# Shaping a minibinder against a fungal sirtuin domain

The target was a deacetylase sirtuin-type domain-containing protein from Agaricomycotina.

Target sequence: MRVSVPTIPQINSLAALLPRISHAEAVDRIATFVAPGNVALLTGAGVSVDSGVKAYRGKDGRYMNPNYKPIFYHELVDESPRGHAFRQRYWLRSYVGYPPVRNTKPNTTHFAVAALQHTSIVTNLITQNVDGLHHKAIRHVWDEALMRERILELHGTLFHVHCKHRHAFDRDTFQEWLSQANPEWKAYMDDLERRGQKPKTNPDGDVALEGVSYDDYVVPDCPRCLEEGVRNNTIKPDVVFFGESIGAEVKDRSFEIIEQSDRLFLMGTTLATYSAFRLLKHALELKKPVMYLNVGPTRADGIPGVEKIEIPSGQVMRDVVEAVAGTRATYDPVLRDMLLSGVVDPPTDEGYGDDVIEEAATDRSA

Starting binder: MSLSELLEHNSIEDIREFARELVEELEEQGEDSPVSEEDRAVMRIIIEIYEFALENEDLDEEEREEMKDVIERFRKILER

Predicted starting complex, target first:
């Protein structure tokens, strides 16, 4: 039996999980754990569920879909005609699904995390998420340089793209280039928006559009390569896809954060990916205190020295911030605004736009 | 290990951890043990990913040697 990546039990029955902790006890334990400060926080898809971003593990996650096929990195960057066809299909789906991703809003957990960052309790945040919601929750307080320094996107982000020659662009700019290159698809999307509708997908997840094949979709050339006399339309989002290596700079920084921090707090992750699990192992090797907030089975279950609190983060984290901040929650207007912010109910969705978020974030290599 | 279990891993680092244990497990079973079609499919996918990475990724020397070793051992097992 294979043991290097333990099989995480399927979520079959909540009754088989650890006993529930009371709300008051959970708040007290978490607040006590984080109050000393210099906390490294590691988040996963579970913290974005209340924003309508589905966890790729768990009851409704992508792994529970029997028709799921991940996007393989080597297929996405293949420079042959087959790879180009793959990118035509990828970018068409991404083009259609991007507006809902751009418009996704942070929930109360994201703002509770932002509050812990604002108050300097959490010094560094590592996230497995590519949804940009941690940034959205704090960007009114922190400038770009501080966010880049203190928020590490372990698996990259949906909001940047690059070509094979490493020319980088923001995703909004690339969305406009896709519109310009594909006026028929732009007209389709404009018509859907005018009618208040979302794109529909076939059972296999492909965008359903009458009379238009994917073969005609244009992936634009990188304009920087064109200025240098080279045609190049091998473009991907800045997300780690299945089989892709995490860059050395990101890997090294993630270990450095653990080493510099006094304790590790994990939230909303099963640690199924090695890139996240090795950070927990590193913290334990360094004898750092570790606390874990997650509902359901995780790769860390049963490991000595890891205290697990099993309650949804959206139910407790605002109260944790209030407990740690004390009277500051009253007199600090930034903190007070954060504690009043965040969506509490995910938007109702048929899943069409969600596929793009889940594919990139849960292209599992992220 | 099943194909669905492999597909739960995202980065090549995840796949390397899994592959190290898979190759040792299959070798422990011995040359006379049958290799399931599922294990064959898993090994072929990993070989494909590794061959691409060896040609196209900026891997350090230790990573390259590990991947080449695993490929060679998987190919031997696939001959059973």
């Amino acid at each position: 039996m294979r043991v290097s990546v333990p099989t995480i039990p399927q979520i079959n029955s909540l009754a088989a999980l650890l006993p529930r902790i009371s709300h008051a006890e959970a708040v007290d334990r978490i607040a006590t754990f984080v109050a000393p400060g210099n906390v490294a926080l590691l988040t996963g898809a579970g913290v974005s569920v209340d924003s309508g971003v589905k966890a790729y593990r768990g009851k409704d996650g992508r792994y529970m879909n029997p028709n799921y096929k991940p996007i393989f990195y080597h297929e996405l960057v293949d420079e042959s005609p087959r790879g180009h066809a793959f990118r035509q299909r990828y970018w068409l789906r991404s083009y259609v699904g991007y507006p809902p991703v751009r418009n996704t809003k942070p929930n109360t957990t994201h703002f509770a995390v932002a509050a812990l960052q604002h108050t300097s309790i959490v010094t560094n945040l590592i996230t497995q998420n590519v949804d940009g919601l941690h940034h959205k929750a704090i960007r009114h307080v922190w400038d770009e340089a501080l966010m880049r320094e203190r928020i590490l996107e372990l698996h990259g982000t949906l909001f940047h793209v690059h070509c094979k020659h490493r020319h980088a662009f923001d995703r909004d700019t690339f969305q406009e280039w896709l519109s310009q290159a594909n006026p028929e698809w732009k007209a389709y999307m404009d018509d859907l928006e005018r009618r208040g509708q979302k794109p529909k997908t076939n059972p296999d997840g492909d965008v359903a559009l009458e009379g238009v094949s994917y073969d005609d979709y244009v992936v634009p050339d990188c304009p920087r390569c064109l200025e240098e006399g080279v045609r190049n339309n091998t473009i991907k989002p800045d997300v780690v896809f299945f089989g892709e290596s995490i860059g050395a700079e990101v890997k090294d920084r993630s270990f450095e954060i653990i080493e510099q921090s006094d304790r590790l707090f994990l939230m909303g992750t099963t640690l199924a990916t090695y890139s996240a699990f090795r950070l927990l192992k590193h913290a334990l090797e360094l004898k750092k205190p570790v606390m874990y907030l997650n509902v359901g089975p995780t790769r860390a279950d049963g490991i000595p020295g890891v205290e697990k609190i099993e309650i949804p983060s959206g139910q407790v984290m605002r109260d944790v911030v209030e407990a740690v901040a004390g009277t500051r929650a009253t007199y600090d207007p930034v903190l007070r605004d954060m504690l009043l912010s965040g969506v509490v109910d995910p938007p109702t969705d048929e899943g069409y736009g969600d596929d793009v978020i889940e594919e990139a974030a849960t292209d599992r290599s992220a | 290990m099943s194909l669905s279990e492999l597909l739960e891993h995202n980065s090549i680092e995840d796949i390397r951890e899994f592959a190290r244990e898979l190759v040792e497990e299959l070798e422990e079973q011995g040359e006379d043990s049958p290799v399931s079609e599922e294990d064959r499919a898993v090994m072929r996918i990993i070989i494909e990913i590794y061959e691409f990475a060896l040609e196209n990724e900026d891997l350090d020397e230790e990573e390259r040697e590990e991947m080449k070793d695993v490929i060679e051992r998987f190919r031997k097992i696939l001959e059973r």

All structures and binding outcomes here were computed, not measured.

## 1. N10L, D14Y, I15V and E21I

Binder loop residue N10 hydrogen-bonded to target Y63, G243, R364 and S365. In binder helix 2, D14 bonded to the target backbone at Y274 and S275, I15 touched target F242, and E21 bonded to target V3.

The variant scored far below the starting design, which remained the baseline. It had no reliable pose, perhaps because three polar side chains were lost at once.

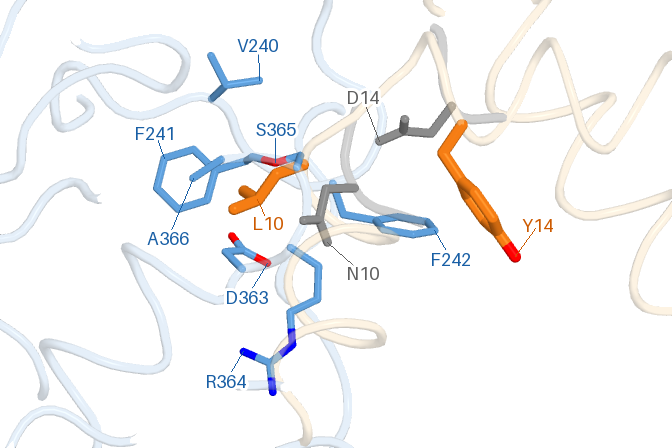
N10L and D14Y overlaid on the baseline pose near target F242 and R364, with old side chains gray, new ones orange and target residues blue. The close-ups each come from a single predicted structure, whose polar contacts are dashed; the description keeps to bonds found in a majority of the models.

## 2. N10D and E13I

Alongside N10, binder E13 in helix 2 hydrogen-bonded to target S245 and the backbone of I246.

Predicted affinity decreased sharply, and the binder could not be placed with confidence. Isoleucine cannot make glutamate's side-chain bonds, though the added charge at position 10 may also have mattered.

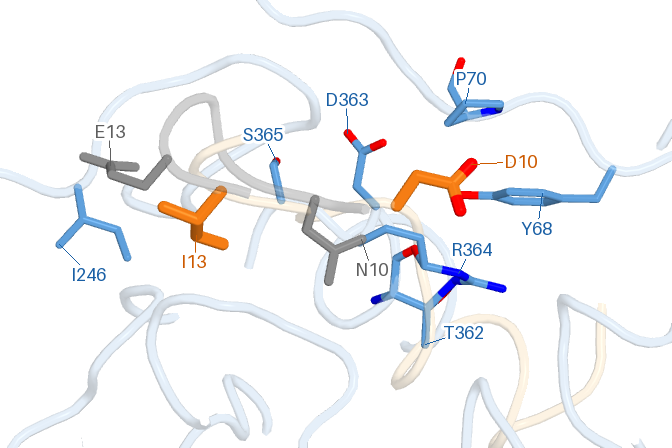
N10D and E13I overlaid on the baseline pose near target I246 and R364.

## 3. E21P and E57Q

Binder E21 bonded to the backbone of target V3, and binder loop residue E57 to target Y73.

The pair was computed to be favorable and became the baseline. P21 rested against target V3 and S4, while binder F18 gained contact with target V5. Q57 touched target Y73 and E244 and bonded to the backbone of G243 and S245. A neutral amide plausibly suited the neighborhood of acidic E244, although neither substitution was tested alone.

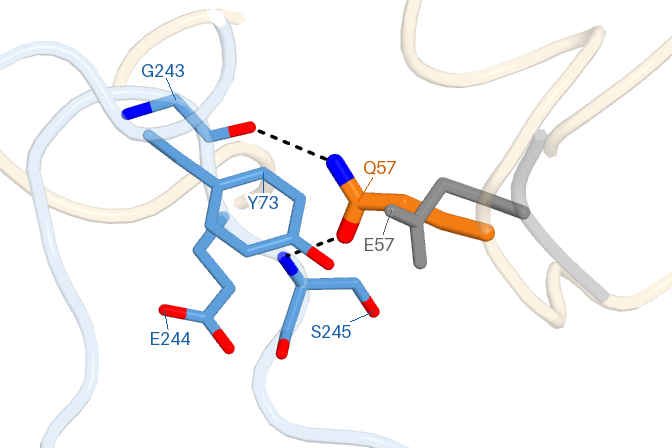
E57Q with target Y73, G243, E244 and S245.

## 4. E8M and F52Q

Binder E8, in helix 1, touched target R57 and Y63, bonding to the latter through its own backbone. Binder F52, in helix 3, lay against target Y73, H74 and V77.

The result was a predicted gain, and both substitutions were kept. M8 had no persistent target contact and Q52 touched only H74, so the contacts did not explain the improvement.

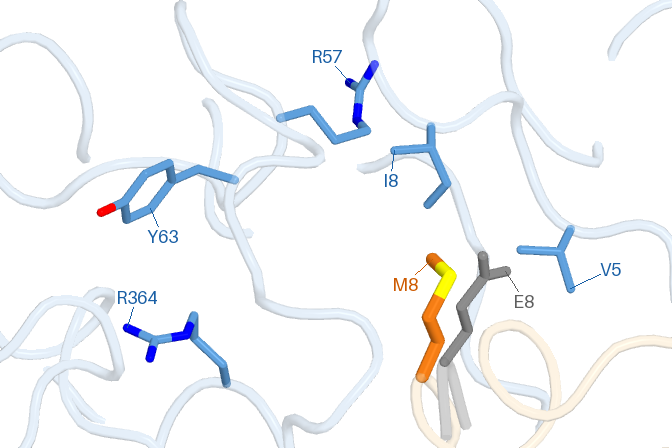
E8M with target R57, Y63 and R364.

## 5. E13D and I49L

Binder E13 bonded to target S245 and I246, while I49 in binder helix 3 touched target F72, F242 and G243.

This variant scored below the baseline. D13 traded its hydrogen bonds for salt bridges with target K251 and R278. L49 lost G243, and binder L6 lost target F242. Aspartate, one carbon shorter, may have been unable to reach glutamate's partners.

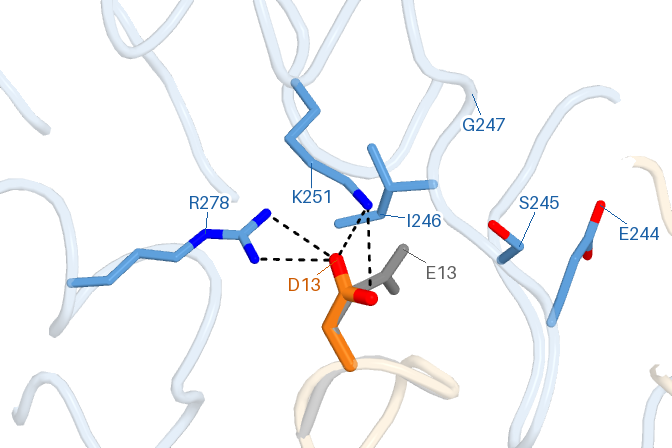
E13D with target S245, I246, K251 and R278.

## 6. I12N and P21Q

In binder helix 2, I12 lay along target G243 to S245, with a backbone-to-backbone bond to E244. Binder P21 had no stable contact in this baseline.

A large predicted loss followed. N12 added bonds to target G243 and S245, and Q21 to target V3, but the binder shifted. Its N10, E13 and D14 lost bonds to target G243, S245 and S275, respectively. The new polar contacts apparently competed with the existing network.

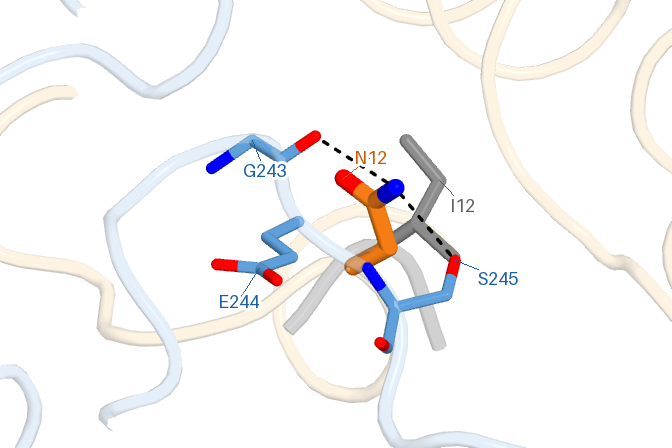
I12N with target G243, E244 and S245.

## 7. N10Q and S11M

These substitutions lay in the loop before binder helix 2, where N10 paired with the backbone of target G243 and S11 touched target I246.

The combination was computed to be strongly unfavorable, with no dependable pose. Either longer side chain might have disturbed the loop's fit, but the cause remained unresolved.

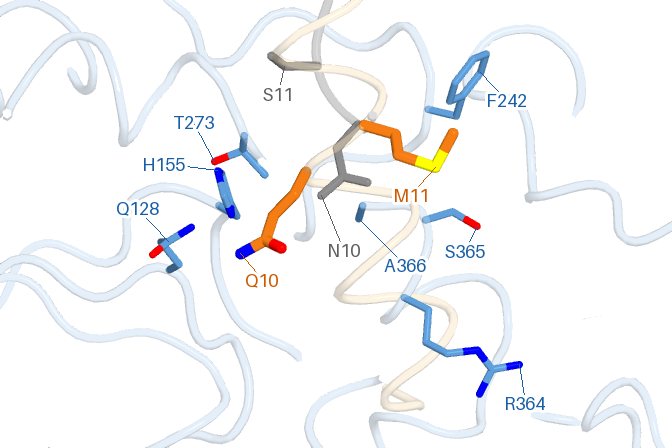
N10Q and S11M overlaid on the baseline pose near target H155 and F242.

## 8. S4R, L6Y, N10Q and E13S

In binder helix 1, S4 had no lasting contact and L6 touched target F242. Binder N10 and E13 bonded to the target's G243 to I246 loop.

The variant scored well below the baseline and yielded no trustworthy pose. Serine was probably too short to replace E13, though N10Q, shared with the previous variant, was also a suspect.

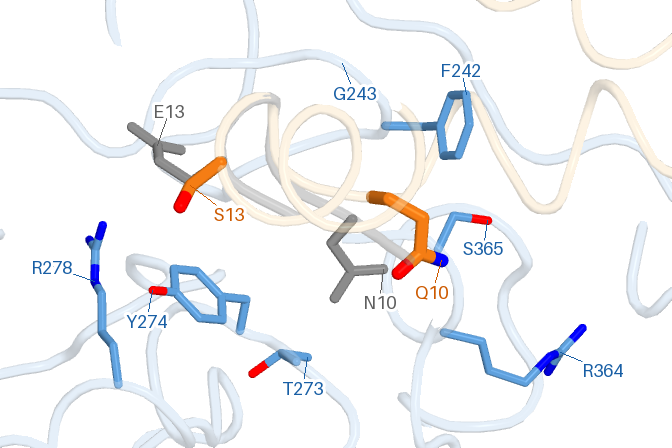
N10Q and E13S overlaid on the baseline pose near target G243 and R278.

## 9. E13Q, I45E, Q52T and Q57L

Binder E13 and Q57 both bonded to the target loop around S245. In binder helix 3, I45 touched target F72 and Q52 touched target H74.

Predicted affinity decreased steeply, and the binder's position became uncertain. Placing a charge against F72 and removing Q57's amide were both plausible costs, so E13Q could not be judged separately.

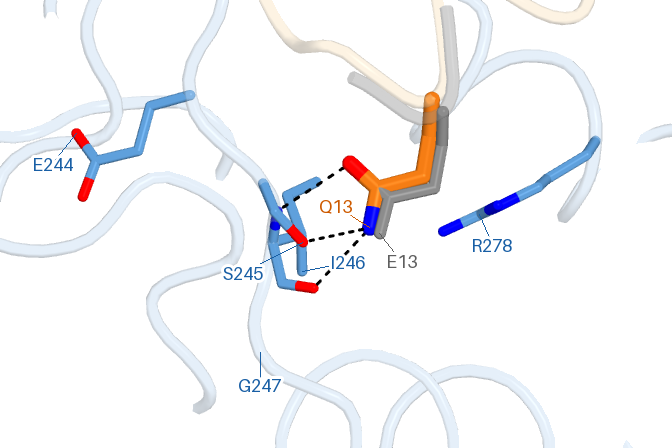
E13Q with target S245, I246 and R278.

## 10. M1F and N10P

The binder's terminal M1 touched target R2, and its N10 paired with the backbone of target G243.

The outcome was a predicted loss. P10 kept the backbone bond, presumably through its carbonyl, but F1 found no regular partner. The pose moved, and binder L22 and E25 stopped resting on target R2. Weaker contact with the target's N-terminus may explain the decline.

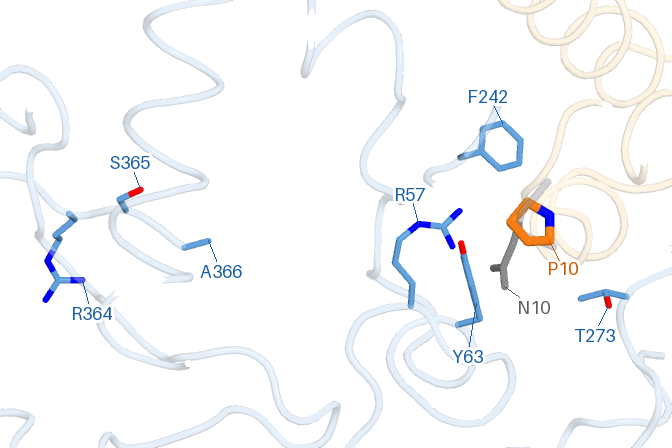
N10P with target Y63, F242 and R364.

## 11. L7F, I12V, E13D and P21H

Binder L7, in helix 1, touched target P70 and F242. Binder I12 and E13 held the target's G243 to I246 loop, while P21 had no consistent partner.

Together these were computed to be unfavorable. On the target, F7 touched P70 and F72, V12 kept isoleucine's contacts, H21 reached V5, and D13 again turned to R278. The binder shifted, and its D14 lost the bond to target S275. For a second time, a salt bridge seemed a poor replacement for E13's hydrogen bonds.

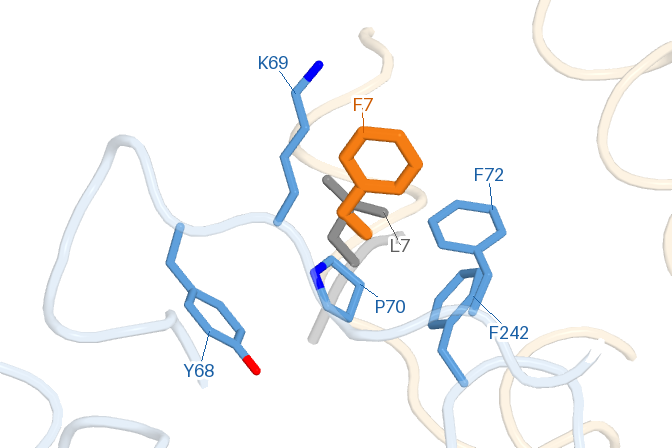
L7F with target P70, F72 and F242.

## 12. E5Q and E13R

Binder E5, in helix 1, made no sustained target contact, whereas E13 bonded to target S245 and I246.

The variant scored far below the baseline, without a credible pose. Charge reversal at position 13 was the likelier cause, since arginine would sit near positively charged target K251 and R278.

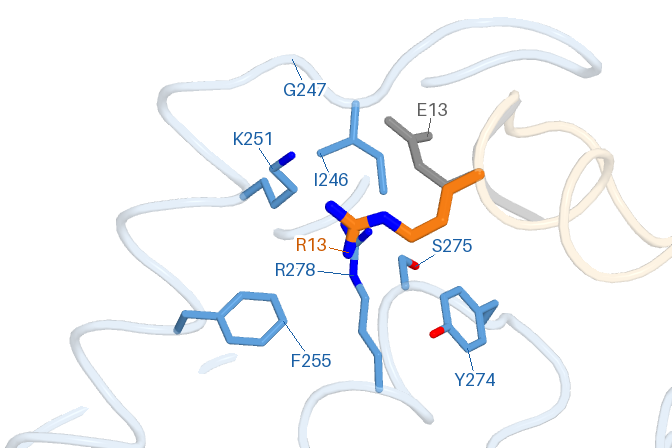
E13R overlaid on the baseline pose near target I246, K251 and R278.

## 13. F18L and Q57E

Binder F18, in helix 2, had no steady partner in this baseline. Binder Q57 touched target Y73 and E244 and bonded to G243 and S245.

The predicted loss was large. L18 remained out of contact, E57 only grazed target Y73 and S245, and binder M1 lost target R2. Unlike glutamine, glutamate cannot donate side-chain hydrogen bonds and could be repelled by E244. This agreed with variant 3, although F18L may have contributed.

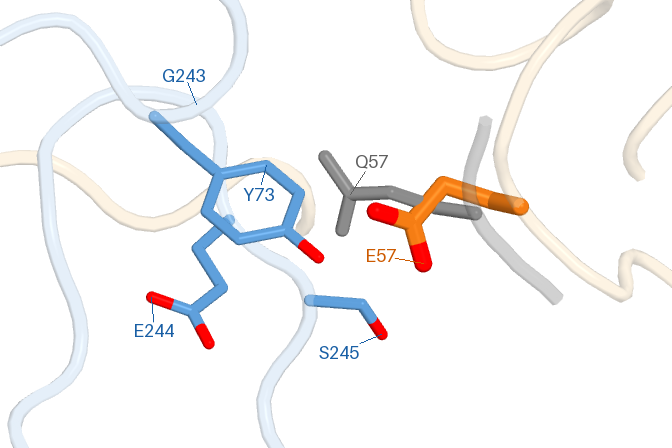
Q57E with target Y73, G243, E244 and S245.

## 14. L7V, I15L, E17Q and E25W

Binder L7 touched target P70 and F242. Along binder helix 2, I15 touched target F242, E17 touched Y274, and E25 formed a salt bridge with R2.

Predicted affinity decreased markedly. L15 and Q17 kept their partners, V7 retained only P70, and W25 lay against target M1 to V3. The binder moved, separating its D14 from target S275 and its L22 from target R2. Tryptophan's broader contact probably did not repay the lost salt bridge.

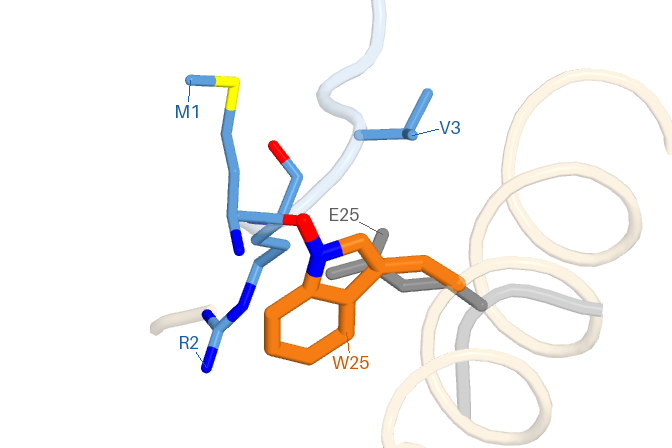
E25W with target M1, R2 and V3.

## 15. S4R and I12L

Binder S4 had no regular target contact, while I12 ran along target G243 to S245.

This pair scored above the baseline and replaced it. R4 brushed target Y63, and L12 kept the backbone bond to target E244 and the contact with S245. Binder M8 now reached target Y56 and Y68, and binder N10 bonded to target T362. The gain may have come from better seating of helix 1, with leucine preserving a nonpolar side chain at position 12.

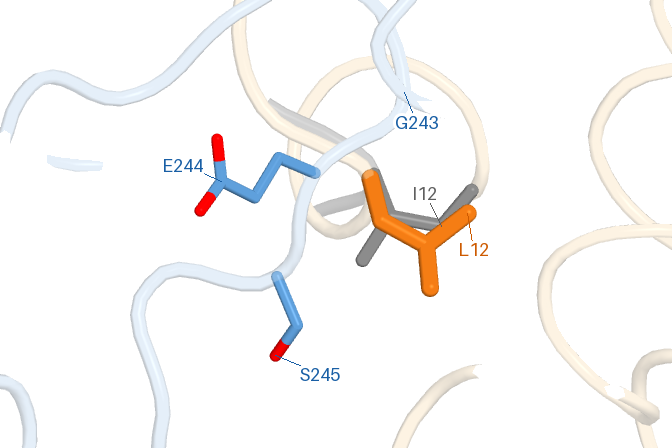
I12L with target G243, E244 and S245.

## 16. L7R, H9M, N10K and Q52H

Binder L7 touched target P70 and F72, and binder loop residue H9 grazed target F242, A272 and R364. Binder N10 bonded to target G243 and T362, while Q52 touched target H74.

Predicted affinity increased, and all four substitutions were kept. On the target, R7 retained P70, M9 brushed Y56 and F242, K10 kept the G243 bond and reached H155, and H52 touched Y73 and H74. Binder E17 formed a salt bridge with target R299, although binder E48 lost its bond to target H74. Lysine's reach and histidine's ring may have helped, but neither was isolated.

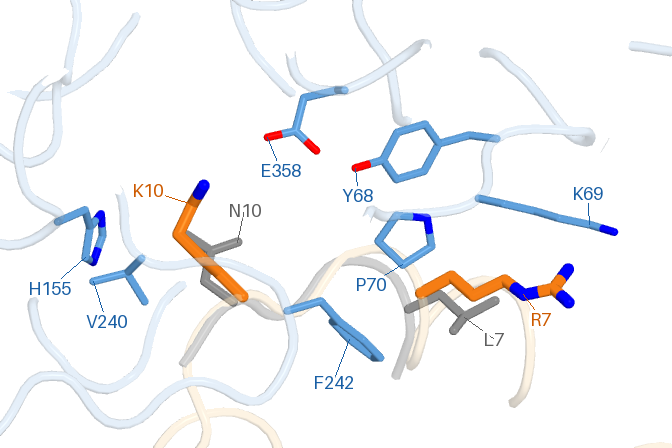
N10K and L7R with target P70, H155 and F242.

## What the predictions favor

Variant 16 was the best overall, scoring far above the start with a confidently modelled interface. It carried S4R, L7R, E8M, H9M, N10K, I12L, E21P, F52H and E57Q.

Final binder: MSLRELRMMKSLEDIREFARPLVEELEEQGEDSPVSEEDRAVMRIIIEIYEHALENQDLDEEEREEMKDVIERFRKILER

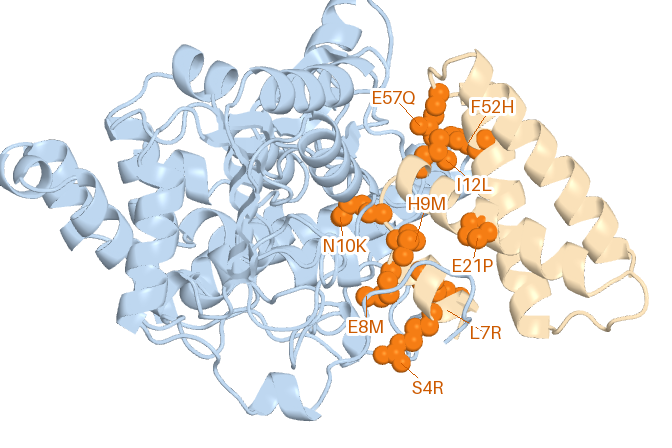
The whole final complex, with the target pale blue, the binder pale orange and changed side chains as orange spheres.

The predictions favored holding the target's G243 to I246 loop through the backbones of binder K10 and L12, a glutamate at 13 and a neutral amide at 57. Nonpolar binder L6, I15, I45 and I49 covered target F242 and F72. Binder M8 lay among target Y56, Y63 and Y68, and H52 against Y73 and H74. Acidic binder side chains supplied further anchors: D14 at the backbone of target Y274, E17 at R299, and E25 and D39 at R2.

Because substitutions always came in groups, these preferences remained inferences. The clearest was to keep binder E13, since every variant replacing it was a predicted loss. Position 10 was also sensitive, with only lysine appearing in a predicted gain. The models further argued against asparagine at 12, charge at 45 or 57, removing the acid at 25, and adding contacts that displaced the binder from its existing hydrogen bonds.